Q: What surface does the binder cover? The target is a DUF4031 domain-containing protein from Actinomycetota, with this sequence: MIYVDSPVWPAHGRLWAHLVSDTSLAELHIFAELLGAPRRGFDRDHYDIPSERVPVAIWLGAQATTSRHIARMLRAAGLRRPKHLTTPRPDLPVFLG

The starting binder is this nanobody: QVQLVESGGGSVQPGGSLRLSCVVSGYGVSTFSKGWFRQVPGKGLEWVSGINPKDGNTYYADSVKGRFTISQDNAKNTVYLQMNSLKPEDTAMYYCAARDNSRYSIAESLYWGKGTQVTVSS

Computed backbone of the complex, before any changes:
Amino acid sequence: MIYVDSPVWPAHGRLWAHLVSDTSLAELHIFAELLGAPRRGFDRDHYDIPSERVPVAIWLGAQATTSRHIARMLRAAGLRRPKHLTTPRPDLPVFLG
Amino acid sequence: QVQLVESGGGSVQPGGSLRLSCVVSGYGVSTFSKGWFRQVPGKGLEWVSGINPKDGNTYYADSVKGRFTISQDNAKNTVYLQMNSLKPEDTAMYYCAARDNSRYSIAESLYWGKGTQVTVSS
């Protein structure tokens, strides 16, 4: 599942939120691509996304959650196993074909 | 069993208008989020607009704000995209998308139409 917190982190004249997956980095990268979040916004285990993108993330199926929950998941990153190395199937229809 | 059928695409001159429609059919689709993506050949997908079925809030990409309006007819499970002041850079295949909010997997929660072509040129 994809999670997003409230956009409360100021940087570069904008407010930012964290985007994480509780499943895999592969899921997170696919979601970020659909969201239009650039790869440079990725930092080890999450994306930083600007406040303008938070409603789009929720529309795409990210679950709004607390910064505390996000922080717990990031601290437990060593426990987040890449058990989905074979899971990301490109089930998006005709976009590339 | 969920199906999305777009219509309303075509060719217009710059500054013109088009209205896209998408009929969403299937069990439980009235609760799905609905929206539009577009793709220029050889480029990635771009999210255009979305509407949340719960609160009716609408969302737009910065590139289309003030020119495009998303709306829905809940009785018909139909979502519309009114496109005004069209520019050549709006030329793309436009896809209707719907999201089943009861599913957690992105790949299994998104449904797509076949697309409708919009061409803006002189």

A: It covers a largely hydrophobic, helical patch that includes the target's Phe31, Pro55, Val56, Trp59 and Leu60, and reaches loop residues Met1 and Gly61. Both framework and CDR residues take part. Numbering is sequential along each chain and follows no antibody scheme. Every structure and change in binding here is a computed prediction, not an observation.

Q: True or false: I51L, in the binder's CDR2, strengthens predicted binding.

A: False; it is essentially unchanged. Ile51 makes a backbone hydrogen bond to the target's Trp59, which leucine could in principle also make, but this candidate's pose is too uncertain to tell. The change is not kept.

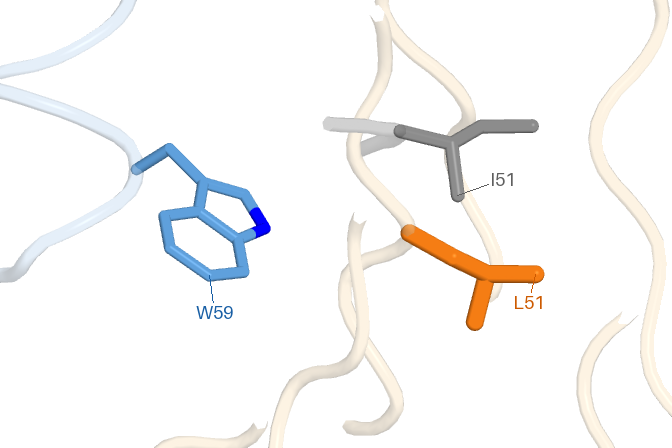
I51L beside the target's Trp59, with the old side chain gray, the new one orange and target residues blue. Each close-up shows one of several predicted models, with close polar atoms joined by dashes; the text goes by what most predictions agree on, which may be fewer bonds.

Q: Would Y104R, in CDR3, improve on the starting design?

A: Yes, an improvement is predicted. Tyr104 rests against the target's Met1. Arginine keeps that contact and adds a salt bridge to the target's Asp22, while the binder's Ile106 gains contact with Leu34. A positive charge suits an acidic neighbor, though the contacts don't establish what produces the gain. This becomes the best design so far.

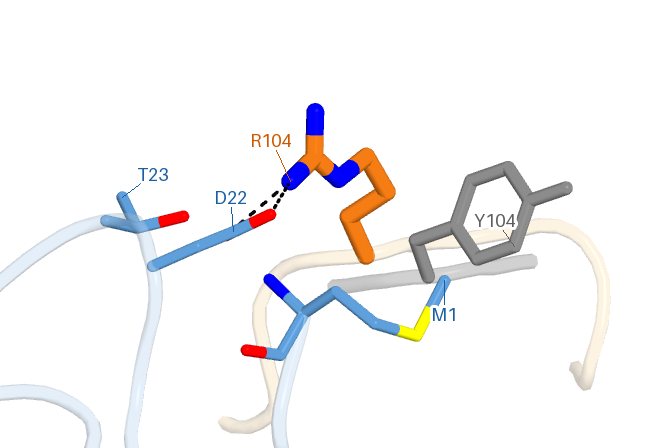
Y104R with the target's Met1, Asp22 and Thr23.

Q: Is I106V, also in CDR3, an upgrade?

A: No, it's a sideways move in the model. Ile106 lies against the target's Ile30, Phe31 and Leu34, whereas the shorter valine reaches only Phe31. The outer contacts seem to matter little here. Isoleucine stays.

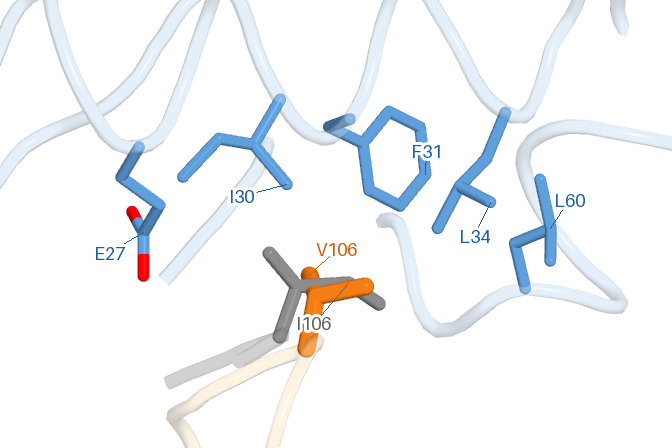
I106V with the target's Glu27, Ile30, Phe31, Leu34 and Leu60.

Q: How does Y59F, in CDR2, affect the predicted favorability of binding?

A: It is about the same. The binder's Tyr59 sits against the target's Pro55 and Trp59. Phenylalanine, lacking the hydroxyl, only grazes Trp59, which suggests that neither the hydroxyl nor the ring's packing contributes much. Tyrosine is retained.

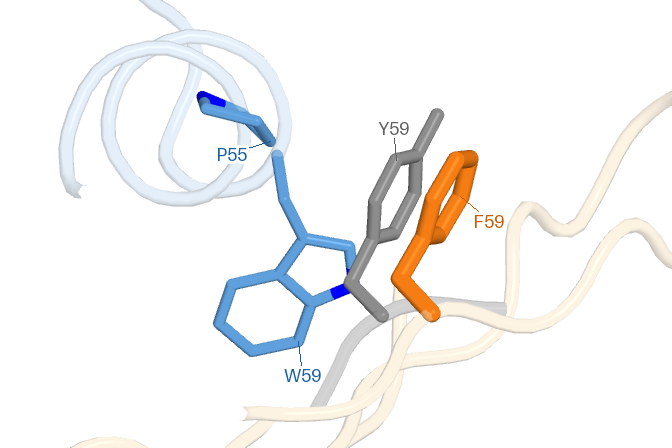
Y59F with the target's Pro55 and Trp59.

Q: True or false: R104H strengthens predicted binding.

A: False; it hardly moves. Histidine gives up arginine's contact with the target's Met1 and its salt bridge to Asp22, and just brushes Glu27. The salt bridge therefore looks dispensable, and the contacts don't explain why histidine matches arginine when tyrosine falls short. Arg104 stays.

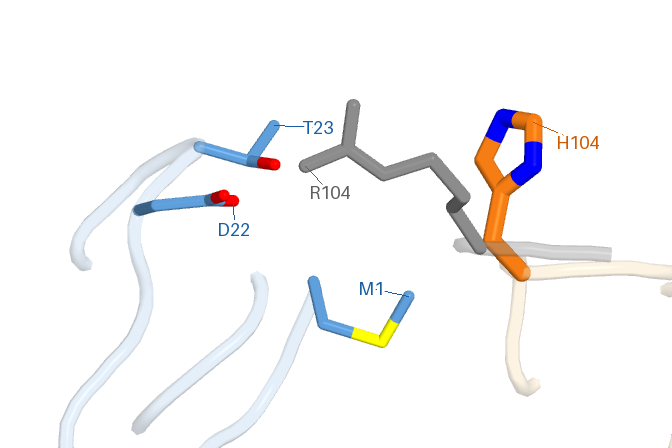
R104H with the target's Met1, Asp22 and Thr23.

Q: Would swapping the best design so far for the Y59R candidate help?

A: No, the model predicts a setback. It gives no reliable pose, so arginine's contacts are unknown. Tyrosine faces the target's Pro55 and Trp59, and a charged group plausibly suits that nonpolar surface poorly. The change is dropped.

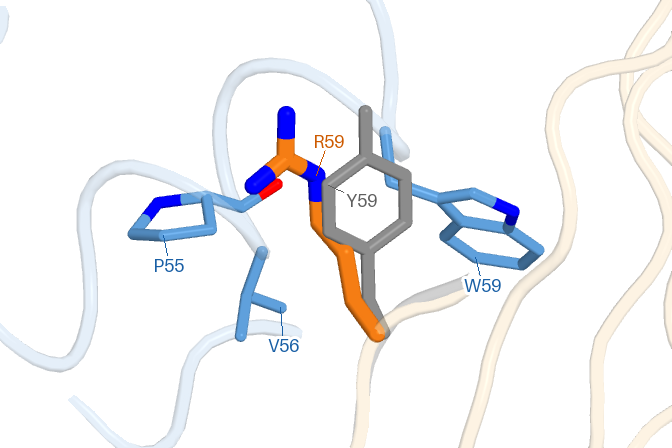
Y59R laid onto the earlier design's pose, with the target's Pro55, Val56 and Trp59.

Q: Is G35M, in CDR1, an upgrade?

A: No, it's a predicted downgrade. Gly35 makes glancing contact with the target's Trp59. The methionine candidate cannot be placed with confidence, but one possibility is that a side chain here takes up room the tryptophan needs. Glycine stays.

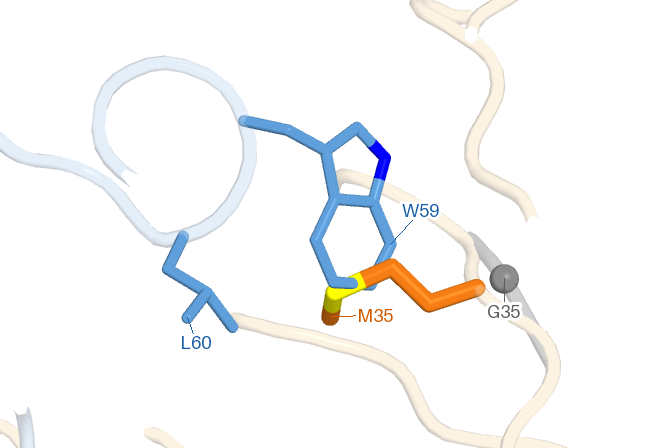
G35M laid onto the earlier design's pose, with the target's Trp59 and Leu60.

Q: What does G35Y do to the favorability of binding?

A: It goes down sharply in the prediction. The pose is again uncertain. A rigid ring is harder to accommodate than flexible methionine, so the larger loss fits the idea of crowding beside the target's Trp59. Glycine is kept.

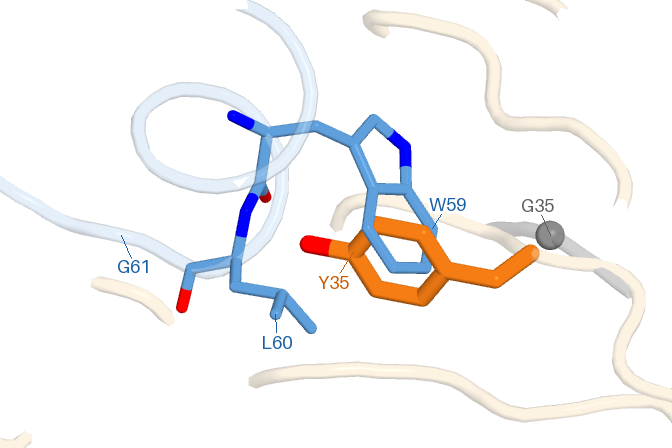
G35Y laid onto the earlier design's pose, with the target's Trp59, Leu60 and Gly61.

Q: True or false: R99M+R104Y, both in CDR3, strengthens predicted binding.

A: False; it gets much weaker. Arg99 hydrogen-bonds to the backbone of the target's Leu60 and lies against Leu60 and Gly61. Methionine's side chain cannot donate that bond, and tyrosine at 104 undoes the earlier favorable change. With two changes and no dependable pose, the loss can't be divided between them. Neither is carried forward.

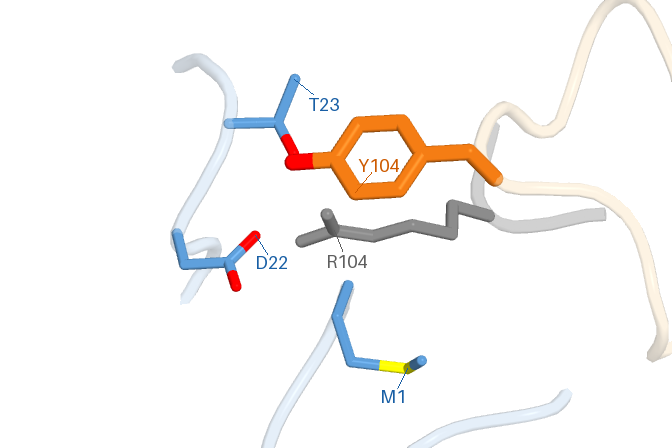
R104Y, from the double change, laid onto the earlier design's pose with the target's Met1, Asp22 and Thr23.

Q: Would the I51V candidate improve on the best design so far?

A: No, it is predicted to be a lateral change. The backbone hydrogen bond from Ile51 to the target's Trp59 gives way to a light touch, while the binder's framework Phe37 gains contact with Leu60. These may offset each other, or neither may count for much. Ile51 remains.

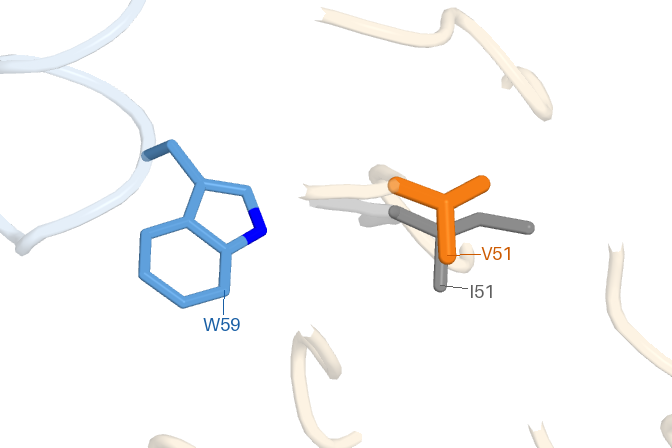
I51V with the target's Trp59.

Q: Is S33N+R99T, spanning CDR1 and CDR3, an upgrade?

A: Yes, it's a predicted upgrade. Ser33 simply rests against the target's Trp59; asparagine does so too and adds a hydrogen bond to its backbone. Threonine at 99 trades arginine's bond to the Leu60 backbone for one to the Trp59 backbone, keeping contact with Leu60 but not Gly61. The binder's Ile106 also picks up Leu60.

Short polar side chains seem well suited to this stretch of backbone, though this candidate cannot separate their contributions. Both changes enter the best design so far.

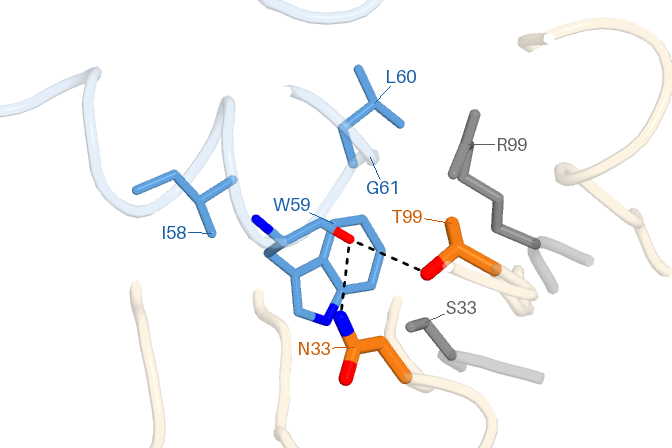
S33N+R99T with the target's Ile58, Trp59, Leu60 and Gly61.

Q: How is the favorability of binding affected by Y59L?

A: It goes up substantially in the model. Leucine touches the same target residues as tyrosine, Pro55 and Trp59, so the contacts alone don't explain the gain. A compact, branched hydrophobe may fit against those rings better than either aromatic side chain. This is now the best design so far.

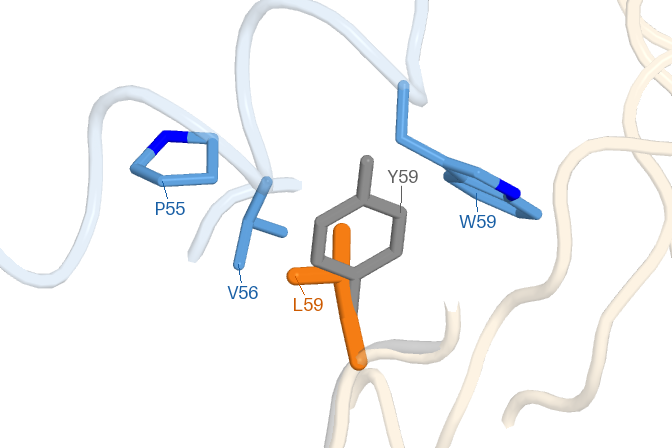
Y59L with the target's Pro55, Val56 and Trp59, the old binder laid onto the new pose.

Q: True or false: L59R strengthens predicted binding.

A: False; it weakens greatly. Arginine keeps contact with the target's Pro55 but loses Trp59. Elsewhere, the binder's Phe37 leaves Leu34, Ile51 loses its backbone bond to Trp59, and Arg104 loses a backbone-to-backbone bond with Met1. The binder's Tyr95 gains contact with the target's Phe95, apparently without compensating. A long, charged side chain here seems to unsettle the wider interface, so leucine stays.

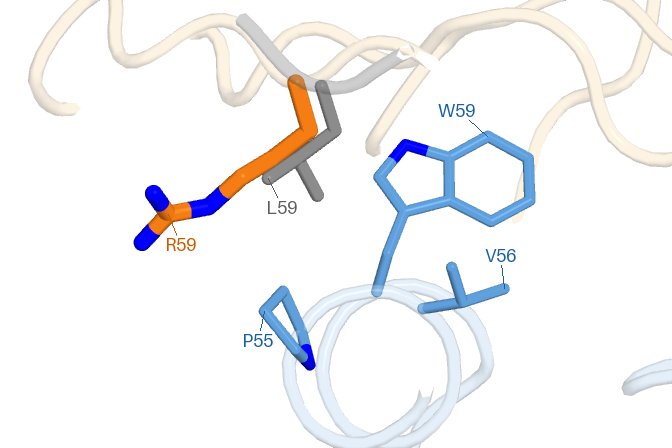
L59R with the target's Pro55, Val56 and Trp59.

Q: Would swapping in G35I improve the design?

A: No, a large setback is predicted. Where glycine grazes the target's Trp59, isoleucine only grazes Trp59 and Leu60. Meanwhile the binder's Asn33 and Ile51 lose their hydrogen bonds to Trp59, and Phe37 loses its packing against it. As with methionine and tyrosine, added bulk probably keeps the tryptophan from settling in. Gly35 stays.

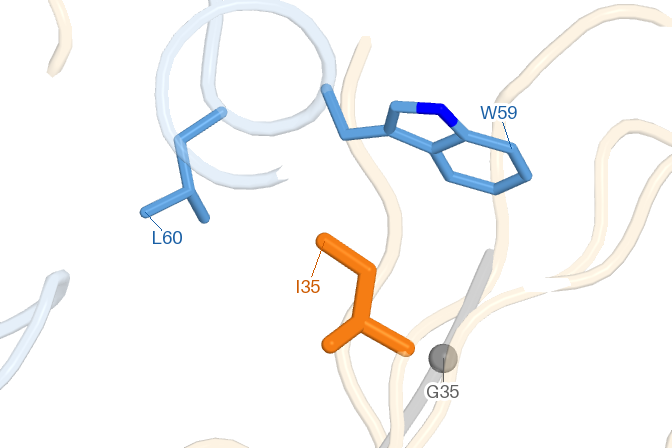
G35I with the target's Trp59 and Leu60.

Q: Is N33S an upgrade over the best design so far?

A: No, it's a steep downgrade in the prediction. Serine still lies against the target's Trp59, but the hydrogen bond to its backbone is gone, probably because serine is too short. This isolates one half of the earlier double change and shows that Asn33 matters in this design; Thr99's own contribution remains unknown. Asparagine is kept.

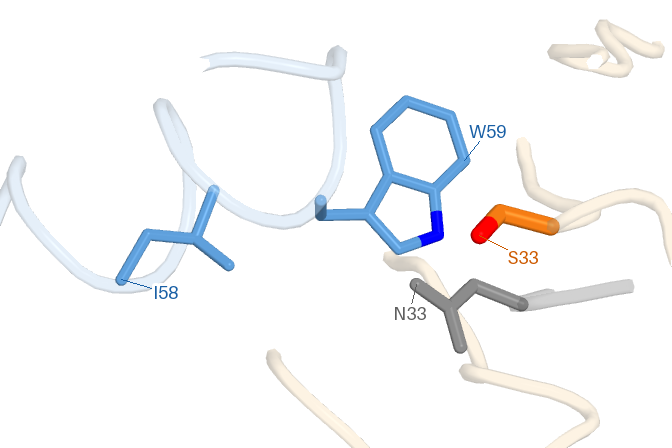
N33S with the target's Ile58 and Trp59.

Q: What happens to the favorability of binding with I51Q?

A: It is predicted to go down. Glutamine keeps isoleucine's backbone hydrogen bond to the target's Trp59, so the contacts offer no explanation. Since leucine and valine are tolerated, the position may need a hydrophobic side chain, perhaps to support CDR2 itself. The change is not adopted.

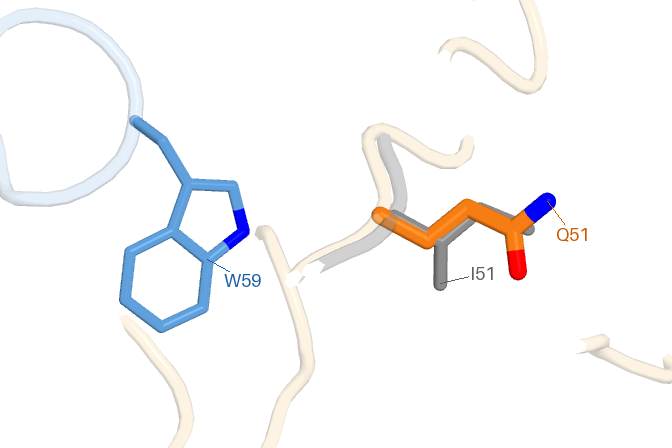
I51Q with the target's Trp59.

Q: Which design comes out best overall?

A: The one carrying S33N+Y59L+R99T+Y104R. It is predicted to bind far better than the start, with a confidently modelled interface. Its sequence is: QVQLVESGGGSVQPGGSLRLSCVVSGYGVSTFNKGWFRQVPGKGLEWVSGINPKDGNTLYADSVKGRFTISQDNAKNTVYLQMNSLKPEDTAMYYCAATDNSRRSIAESLYWGKGTQVTVSS

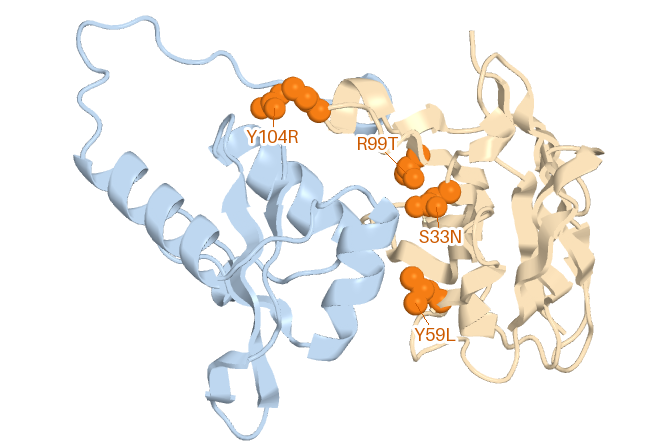
The whole final complex, with the target pale blue, the binder pale orange and the side chains that differ from the start as orange spheres.

Q: What does this target want from a binder?

A: The predictions favor a close fit around the target's Trp59. That means asparagine at binder position 33 to reach its backbone, leucine at 59 against it and Pro55, and glycine at 35, apparently to leave room. Thr99 also bonds to that backbone, though it is never assessed alone. Framework Phe37, Trp47 and Trp112 cover the target's Leu34, Val56, Trp59 and Phe95 between them, but are never varied.

Other positions allow more latitude. Isoleucine, leucine and valine fare alike at 51, as do isoleucine and valine at 106, facing the target's Phe31. At 104, near its Met1 and Asp22, arginine is favored over tyrosine, and histidine does about as well as arginine.

The predictions argue against bulk at 35, arginine at 59, glutamine at 51, a return to serine at 33, and the pairing of Met99 with Tyr104.